Researcher: The target is a flavodoxin from Bacillota, with this sequence: MAKTLITYFGTYGTTEKFAKNIAELTGGDLFEIEPVIPYDKDTAHYEELAEYAKKERDNDTRPEIKTLPDVTNYDYIFIGYPMWWYTYPQIIRTFIESVDLSGKTIIPFNSHEGSGDGGTYKELQEALPDSKVLVGLPIRGQNLKDYDQKGNIKEWLDGLKIDWSK

The starting design is a 67-residue minibinder: EEVFESIEELGEAMVERFEERFDLDFTEEQREDLEEAVEFQVRRQGAGLTASYAKRLFKGIVSSFFQ

Co-folded model of the target and the binder:
């Protein structure tokens, strides 16, 4: 019995909306990656969060995660994130270093406002040499916010040639 | 209400501010490429070269790197 886990991190709700659409279309279990030390999600502080995110990248930090999922019985692991300074947020590095993803099929997805996937799918495969990282889907956060993306997401998922009903 | 004399002046100002705000160290080529992209967006949008527009334009630049 193949099982699907949908993990994600986000700060403004668009990555979460993306993840929830995937869960609806695949029947997979949702798991939010939550930091011990929360990010400042006040949109009035957008530039301050951008500065903080840049410092995390520049210092190659590993933000601590509250709770890790048990991935043992999942075959397919989605990993979703916003684009932060042309890489995935450092908390995603904490996640992939903290759980055993060997032998799993990894399906990335990301929100962005112009950077696309930013090369992060290749970056993720390089970080996970014992996993198979599939072609992900970047969606602009504004489109996730303003338009129903389920059709777009379904088309992508169908293209992966995976039978989600199992 | 316009505070910039040209699209080129606005683009240069926005990229300089972006580089300073986030302590970036662009090469000359990187800076020129971003200025060109910003100037293209300003021409496409056709907005007045006001402080208000510059503020929105700057936020757009930040979003394209940070999201």
């Amino acid at each position: 019995m193949a099982k699907t886990l949908i993990t994600y991190f986000g700060t403004y709700g668009t990555t979460e909306k993306f993840a929830k659409n995937i869960a609806e279309l695949t029947g997979g279990d949702l798991f939010e990656i939550e930091p011990v030390i929360p990010y400042d999600k006040d949109t009035a502080h957008y530039e301050e969060l951008a500065e903080y995110a840049k410092k995390e990248r520049d210092n190659d930090t590993r933000p601590e995660i509250k709770t890790l999922p048990d991935v043992t019985n999942y075959d397919y692991i989605f990993i979703g994130y916003p684009m932060w300074w042309y890489t995935y947020p450092q908390i995603i590095r904490t996640f992939i270093e903290s759980v055993d993803l060997s032998g799993k099929t990894i399906i990335p997805f990301n929100s962005h406002e112009g950077s696309g996937d930013g090369g992060t799918y290749k970056e993720l495969q390089e970080a996970l040499p014992d996993s198979k990282v599939l072609v992900g889907l970047p969606i602009r956060g504004q489109n996730l916010k303003d338009y129903d993306q389920k059709g777009n997401i379904k088309e992508w998922l169908d293209g992966l040639k995976i039978d989600w009903s199992k | 209400e316009e505070v910039f004399e040209s699209i080129e002046e606005l683009g240069e100002a926005m990229v300089e501010r972006f580089e300073e705000r986030f302590d970036l160290d662009f090469t000359e080529e990187q800076r020129e490429d971003l200025e060109e992209a910003v100037e293209f967006q300003v021409r496409r949008q056709g907005a007045g070269l006001t402080a208000s527009y510059a503020k929105r334009l700057f936020k757009g630049i930040v979003s394209s790197f940070f999201q």

How does it sit on the target?

Modeller: The complexes are computed models and the binding outcomes are predictions, so nothing here is measured. From binder helix 1, Phe18 and Phe22 lie against target Trp85, while Arg21 forms salt bridges with target Glu47 and Glu51. Leu24, in the following loop, touches target Lys54. From helix 3, Phe58 meets target Glu47, Phe65 covers target Trp85 and Tyr86, and Phe66 nestles among target Tyr46, Leu49, Ala50, Ala53, Trp84 and Trp85. Every edit is made to the best binder so far, which we call the template.

Researcher: Tell me whether Asp23Gly/Ala47Pro/Ser64Ala/Phe65Glu leaves the design binding better or worse than the template.

Modeller: Far worse, by prediction, with no reliable placement on the target. Glu65 puts a charge where the binder had a ring against target Trp85 and Tyr86. That may be costly, but the other edits could contribute too.

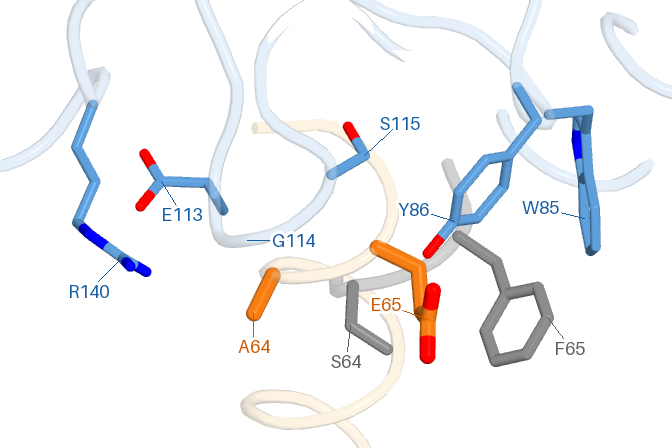
Phe65Glu and Ser64Ala are overlaid on the earlier pose, with old side chains gray, new ones orange, and target residues including Trp85, Tyr86 and Glu113 blue. Throughout, dashed lines are the polar contacts of just the one model drawn; the description keeps to bonds found in a majority of the models.

Researcher: Is the Phe65Met design a stronger or weaker binder than the template?

Modeller: Neither; it is predicted to be about on par, so the template stays. Methionine trades the ring's contacts with target Trp85 and Tyr86 for Trp84 and Trp85. The binder shifts, bringing its Phe26 and Gln30 onto target Tyr86 while its Phe66 loses some packing. The gains and losses seem to cancel.

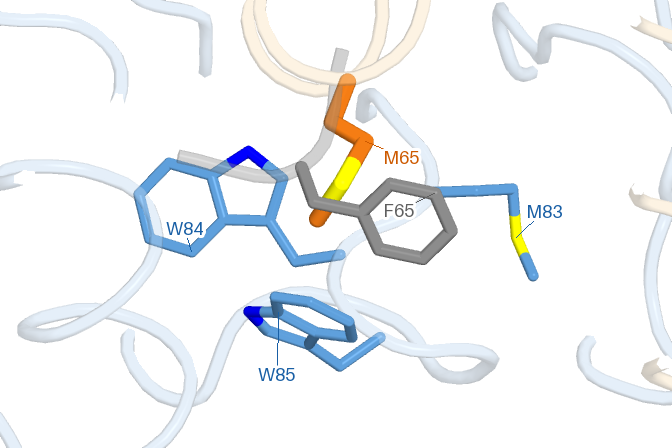
Phe65Met is shown in the new pose beside target Met83, Trp84 and Trp85.

Researcher: Does Asp33His/Glu36Asp/Phe65Met/Phe66Leu strengthen binding?

Modeller: Yes, predicted binding strengthens, and this becomes the template. The binder repositions, and two idle sites on helix 2 engage: His33 rests on target Gly114 and Ser115, and Asp36 forms a salt bridge with target Arg140. Met65 stays against target Trp85, while Leu66 keeps much of the old hydrophobic packing and makes backbone hydrogen bonds to target Thr11 and Trp84. Phe65Met alone is neutral, so the other edits probably matter, though their shares are unknown.

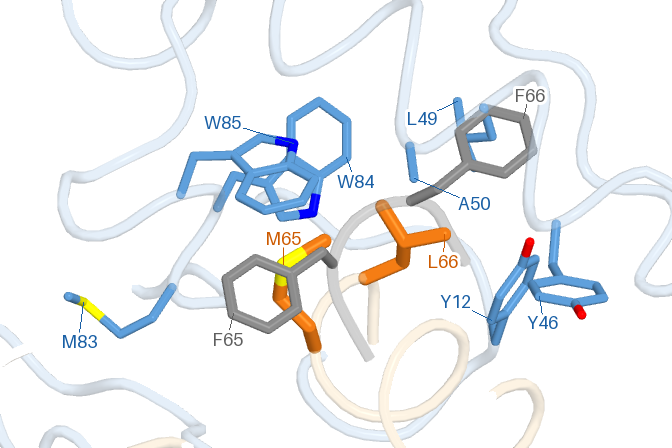
Phe66Leu and Phe65Met are shown in the new pose among target Tyr12, Tyr46, Leu49, Trp84 and Trp85.

Researcher: What happens to binding with Gln41Ser/Ser63Val/Ser64Tyr/Leu66Tyr?

Modeller: It is predicted to drop sharply, and no dependable pose emerges. Two new tyrosines may crowd the end of binder helix 3, and shortening Gln41 may cost its hydrogen bond to target Gln142.

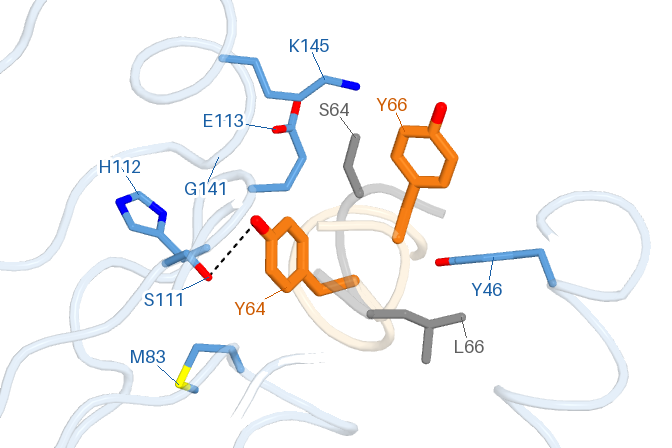
Leu66Tyr and Ser64Tyr appear with target Tyr46, Met83 and Glu113.

Researcher: True or false: Phe22Arg would boost affinity for the target.

Modeller: False; predicted affinity falls steeply, and the binder's position becomes uncertain. Its Phe22 lies across target Ala50, Glu51 and Trp85. Arginine probably fits that surface poorly, and it would bring a positive charge near target Lys54.

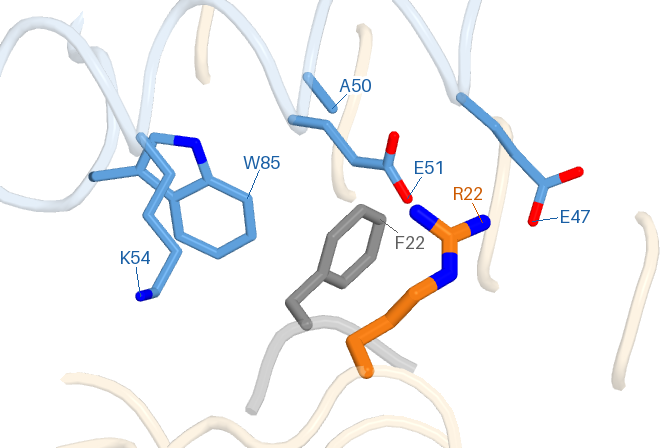
Phe22Arg is overlaid on the earlier pose by target Ala50, Glu51, Lys54 and Trp85.

Researcher: Tell me whether Phe18Thr/Phe40Lys/Arg44Tyr/Ser63Asp leaves binding better or worse.

Modeller: Much worse in the prediction, with no convincing complex. The binder gives up Phe18 against target Trp85, Phe40 against target Arg140 and Gln142, and the salt bridge from Arg44 to target Asp146. Any of these losses could be responsible.

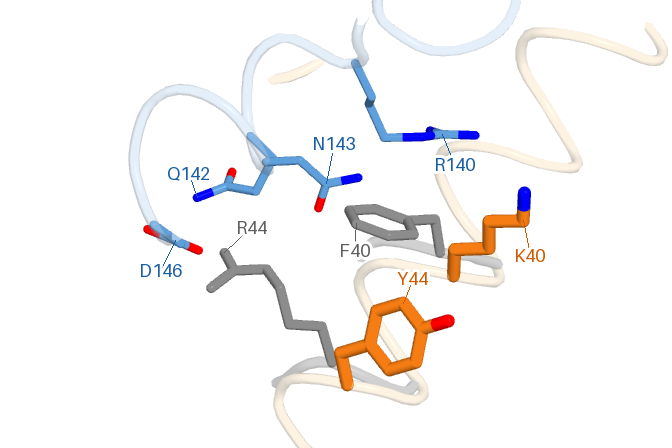
Phe40Lys and Arg44Tyr are overlaid on the earlier pose near target Arg140, Gln142 and Asp146.

Researcher: Is the Ser63Phe design stronger or weaker than the template?

Modeller: Far weaker, as modelled. Serine only grazes target Tyr12 and Tyr46, and phenylalanine packs against both. However, binder Asp36 loses its salt bridge to target Arg140, and binder Gln30 its hydrogen bond to target Tyr86. Accommodating the ring seems to disturb the wider interface.

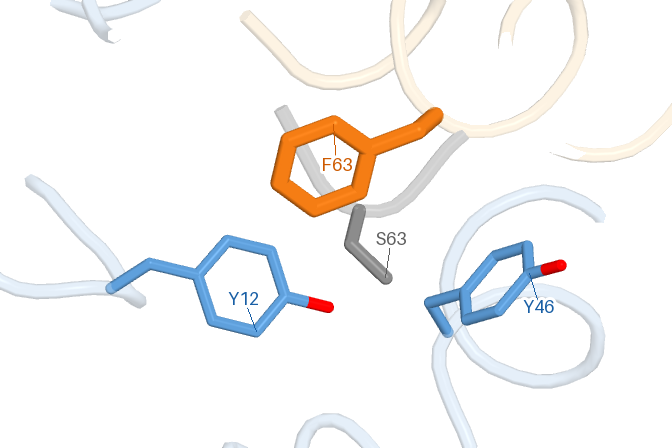
Ser63Phe appears beside target Tyr12 and Tyr46.

Researcher: Does Phe58Ala strengthen binding?

Modeller: No, computed binding gets much weaker, and the design cannot be placed reliably. In the template, Phe58 leans on target Tyr46 and Glu47. A methyl group probably cannot span that gap, and the ring may also support the binder's own fold.

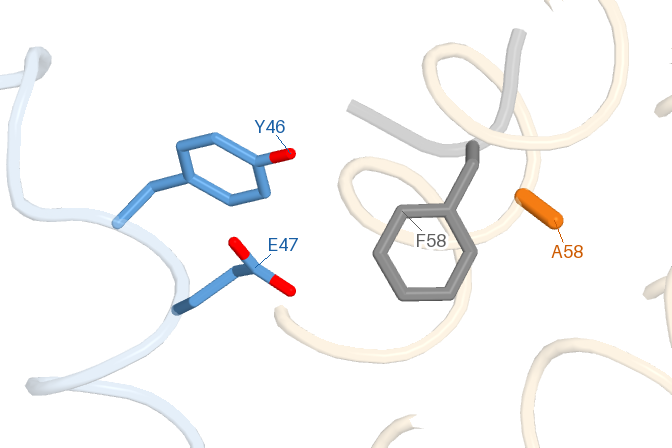
Phe58Ala is overlaid on the earlier pose next to target Tyr46 and Glu47.

Researcher: What happens to binding with Phe22Val?

Modeller: It is expected to fall a long way, with no trustworthy pose. Valine is hydrophobic but short, and less suited to a helix. Taken with Phe22Arg, this suggests that the surface around target Ala50 and Trp85 needs a broad, nonpolar partner.

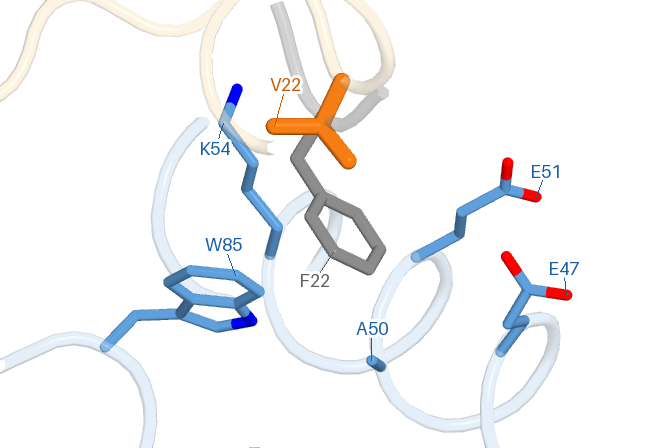
Phe22Val is overlaid on the earlier pose by target Ala50, Glu51 and Trp85.

Researcher: True or false: Phe22Ile/Asp36Glu/Lys59Tyr/Leu66Tyr would boost affinity.

Modeller: False; modelled affinity drops greatly, and the pose is unresolved. Losing the binder's Phe22 ring from target Trp85 is a plausible cause, given the single edits there. Tyrosine may also fit badly where Leu66 meets target Leu49 and Trp84, but the effects cannot be separated.

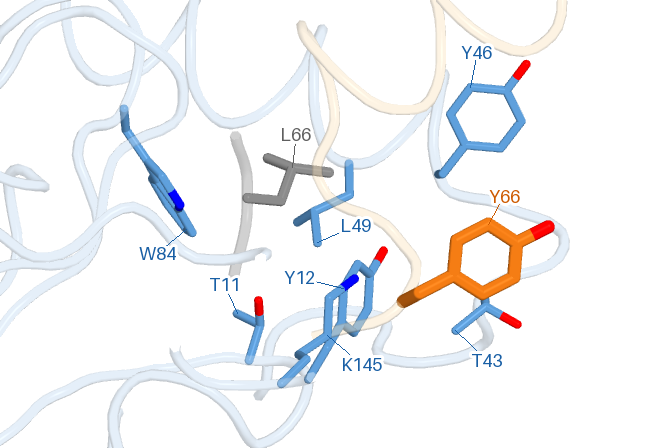
Leu66Tyr is overlaid on the earlier pose among target Tyr12, Tyr46, Leu49 and Trp84.

Researcher: Tell me whether Arg44Gly/Lys59Val/Ser63Asn/Leu66Phe leaves binding better or worse.

Modeller: Far worse, the prediction says, without a clear placement. Glycine removes the side chain that pairs with target Asp146 and may loosen binder helix 2. The other edits all alter the face presented to target Tyr46, so no single cause stands out.

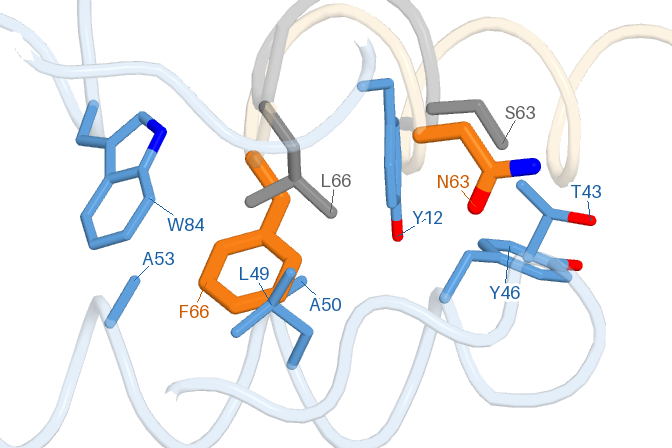
Leu66Phe and Ser63Asn are overlaid on the earlier pose near target Tyr12, Tyr46 and Trp84.

Researcher: Is the Arg21Ala/Phe40Leu design stronger or weaker than the template?

Modeller: Much weaker by prediction, with no credible docked arrangement. Alanine cannot make the salt bridges to target Glu47 and Glu51, and leucine lacks the flat face that Phe40 offers target Arg140 and Gln142. Two separate patches probably suffer at once.

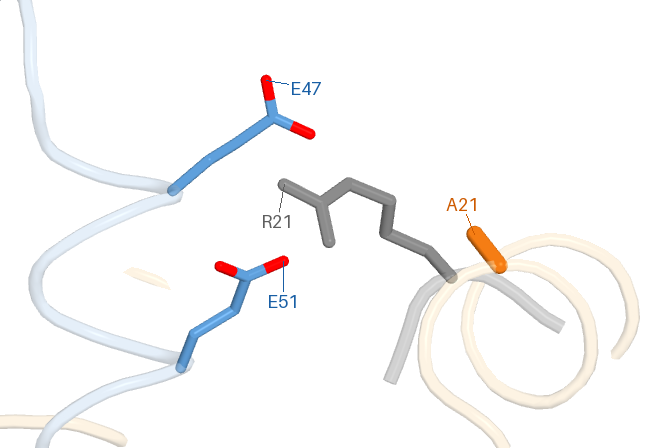
Arg21Ala is overlaid on the earlier pose beside target Glu47 and Glu51.

Researcher: Does Leu24Phe strengthen binding?

Modeller: Yes, modelled binding strengthens, and the edit joins the template. In this binder loop, leucine touches target Lys54 and Trp85. Phenylalanine keeps both and also reaches target Arg57 and Tyr86, while binder Asp23 gains a backbone hydrogen bond to target Lys54. The larger ring likely suits a patch made of aromatics and long basic side chains.

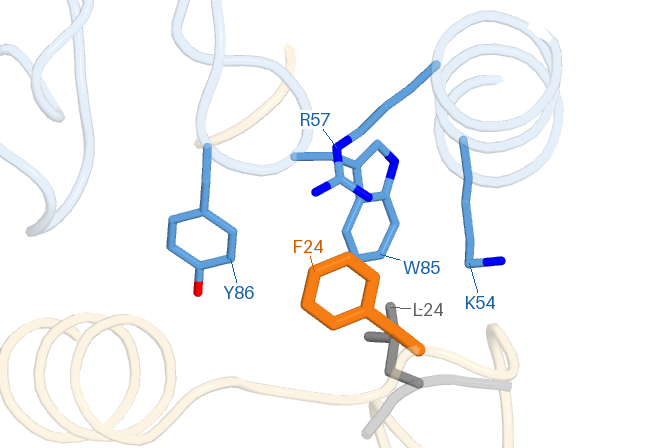
Leu24Phe appears with target Lys54, Arg57, Trp85 and Tyr86.

Researcher: What happens to binding with Leu66Val?

Modeller: It is predicted to go down sharply. Valine still touches target Leu49, Ala50 and Trp84, but loses target Tyr12 and Tyr46 and the hydrogen bond to Thr11. The binder shifts, and its Phe22 comes off target Ala50. Valine seems too short to fill the site as leucine does.

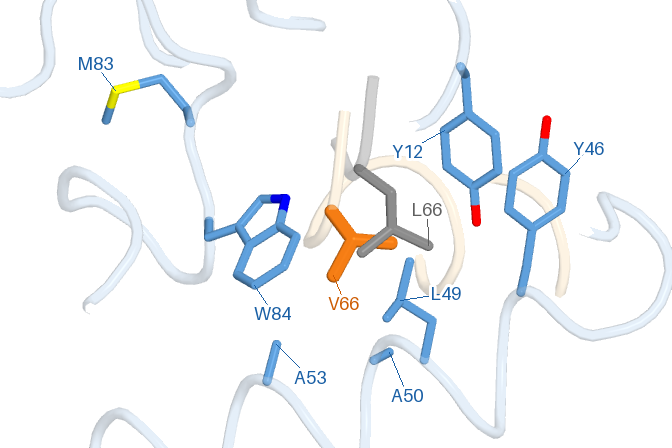
Leu66Val appears among target Tyr12, Tyr46, Leu49, Ala50 and Trp84.

Researcher: True or false: Lys55Glu/Ser64Ala would boost affinity.

Modeller: True, predicted affinity goes up, and both edits enter the template. The local contacts do not explain it: binder position 55 has no steady target partner either way, and Ala64 touches target Glu113 as serine does. Elsewhere, binder Ser63 gains a hydrogen bond to target Tyr46, while hydrogen bonds to target Gln142 disappear. Alanine may steady helix 3, but neither edit can be credited alone.

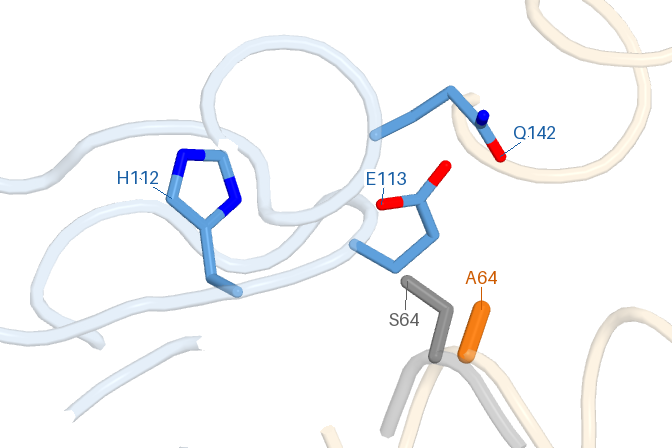
Ser64Ala appears near target His112, Glu113 and Gln142.

Researcher: Tell me whether Phe26Ile/Arg44Ser leaves binding better or worse.

Modeller: Much worse, as computed. Ile26 only brushes target Tyr86, where the ring had packed, and Ser44 loses arginine's contacts with target Gln142 and Asp146. Binder Arg21 also loses packing against the target's glutamates. Both smaller side chains seem to lack the reach, though either could dominate the loss.

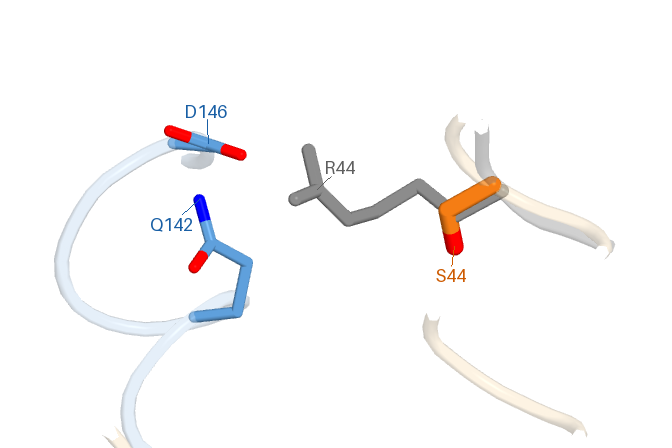
Arg44Ser appears beside target Gln142 and Asp146.

Researcher: Is the Asp23Tyr/Gln30Glu/Leu34Gln/Asp36Glu design stronger or weaker?

Modeller: It is predicted to be far weaker, and its placement is doubtful. Glu30 and Gln34 add charge and polarity beside the ring of target Tyr86, while lengthening Asp36 may upset its pairing with target Arg140. Those remain guesses without a firm pose.

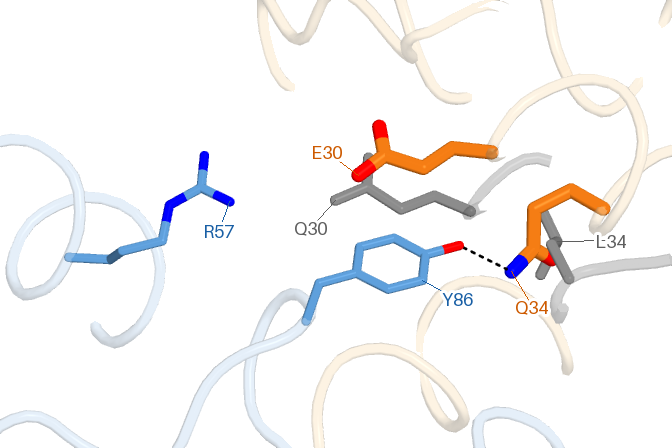
Gln30Glu and Leu34Gln appear with target Arg57 and Tyr86.

Researcher: Does Phe40Ile/Leu66Phe strengthen binding?

Modeller: No, predicted binding gets much weaker. Ile40 loses the contacts with target Arg140 and Gln142. Phe66 adds target Ala53 and Trp85, but the binder moves, pulling its Phe24 and Phe26 off target Tyr86 and bringing its Glu55 near the like charge of target Glu47. The local gain appears too small to cover those costs.

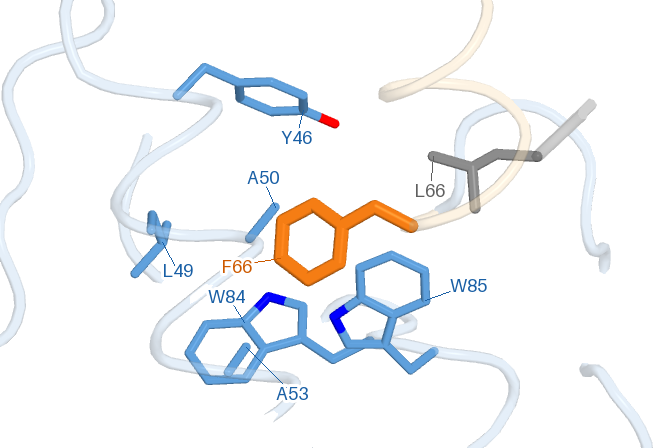
Leu66Phe is shown in the new pose among target Tyr46, Leu49, Ala53, Trp84 and Trp85.

Researcher: What happens to binding with Phe58Tyr?

Modeller: It likely goes down, according to the prediction. Tyrosine keeps the packing against target Glu47, adds a hydrogen bond to it and touches target Tyr46. Yet binder Val62 and Ser63 lose their holds on target Glu47 and Tyr46, respectively. The hydroxyl may gain its partner at its neighbours' expense.

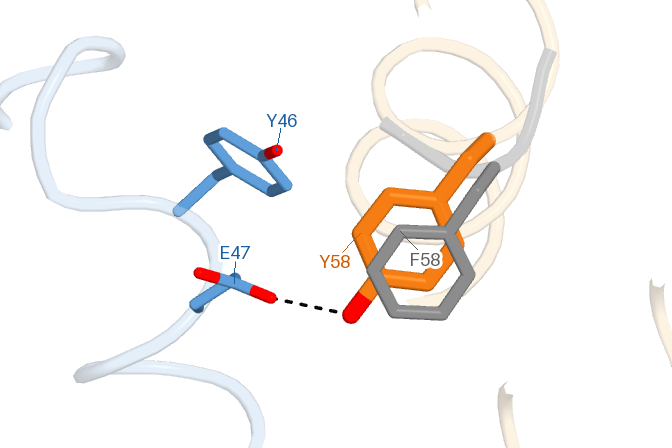
Phe58Tyr appears beside target Tyr46 and Glu47.

Researcher: Which design is best overall?

Modeller: The one carrying Leu24Phe/Asp33His/Glu36Asp/Lys55Glu/Ser64Ala/Phe65Met/Phe66Leu. It is predicted to bind far better than the starting design, and its interface is modelled with confidence.

Its sequence is: EEVFESIEELGEAMVERFEERFDFDFTEEQREHLEDAVEFQVRRQGAGLTASYAERLFKGIVSAMLQ

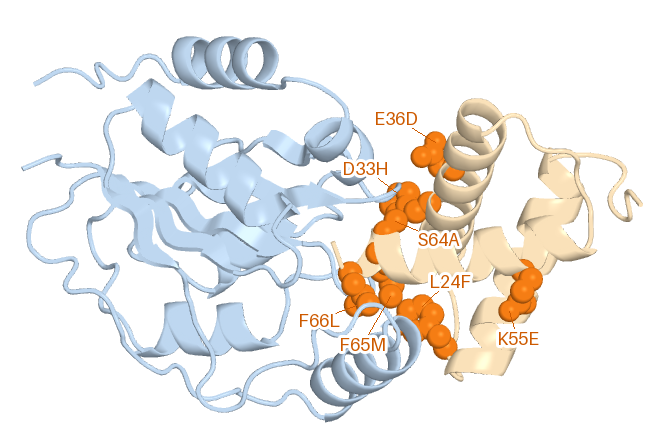
The whole final complex shows the target in pale blue, the binder in pale orange, and side chains that differ from the start as orange spheres.

Researcher: What does this target want from a binder?

Modeller: The predictions favor aromatic cover for target Trp85 and Tyr86, supplied by binder Phe18, Phe22, Phe24 and Phe26, with the clearest evidence at 22 and 24. On binder helix 3, they favor phenylalanine at 58 over alanine or tyrosine, and leucine over valine at 66, facing target Tyr46, Leu49, Ala50 and Trp84. Small residues suit binder positions 63 and 64, while methionine and phenylalanine look comparable at 65.

Around that core, the favored design pairs binder Arg21 with target Glu47 and Glu51, binder Asp36 with target Arg140, and binder Arg44 with target Asp146. Its His33 rests on the target's Gly114 loop and its Phe40 on target Arg140. The evidence for these comes from combined edits, so each is less certain.

The predictions argue against shrinking or charging the hydrophobic anchors, stripping the salt bridges, or putting a large ring at binder position 63. A side chain that gains contacts locally can still lower predicted affinity when the rest of the interface loses its fit.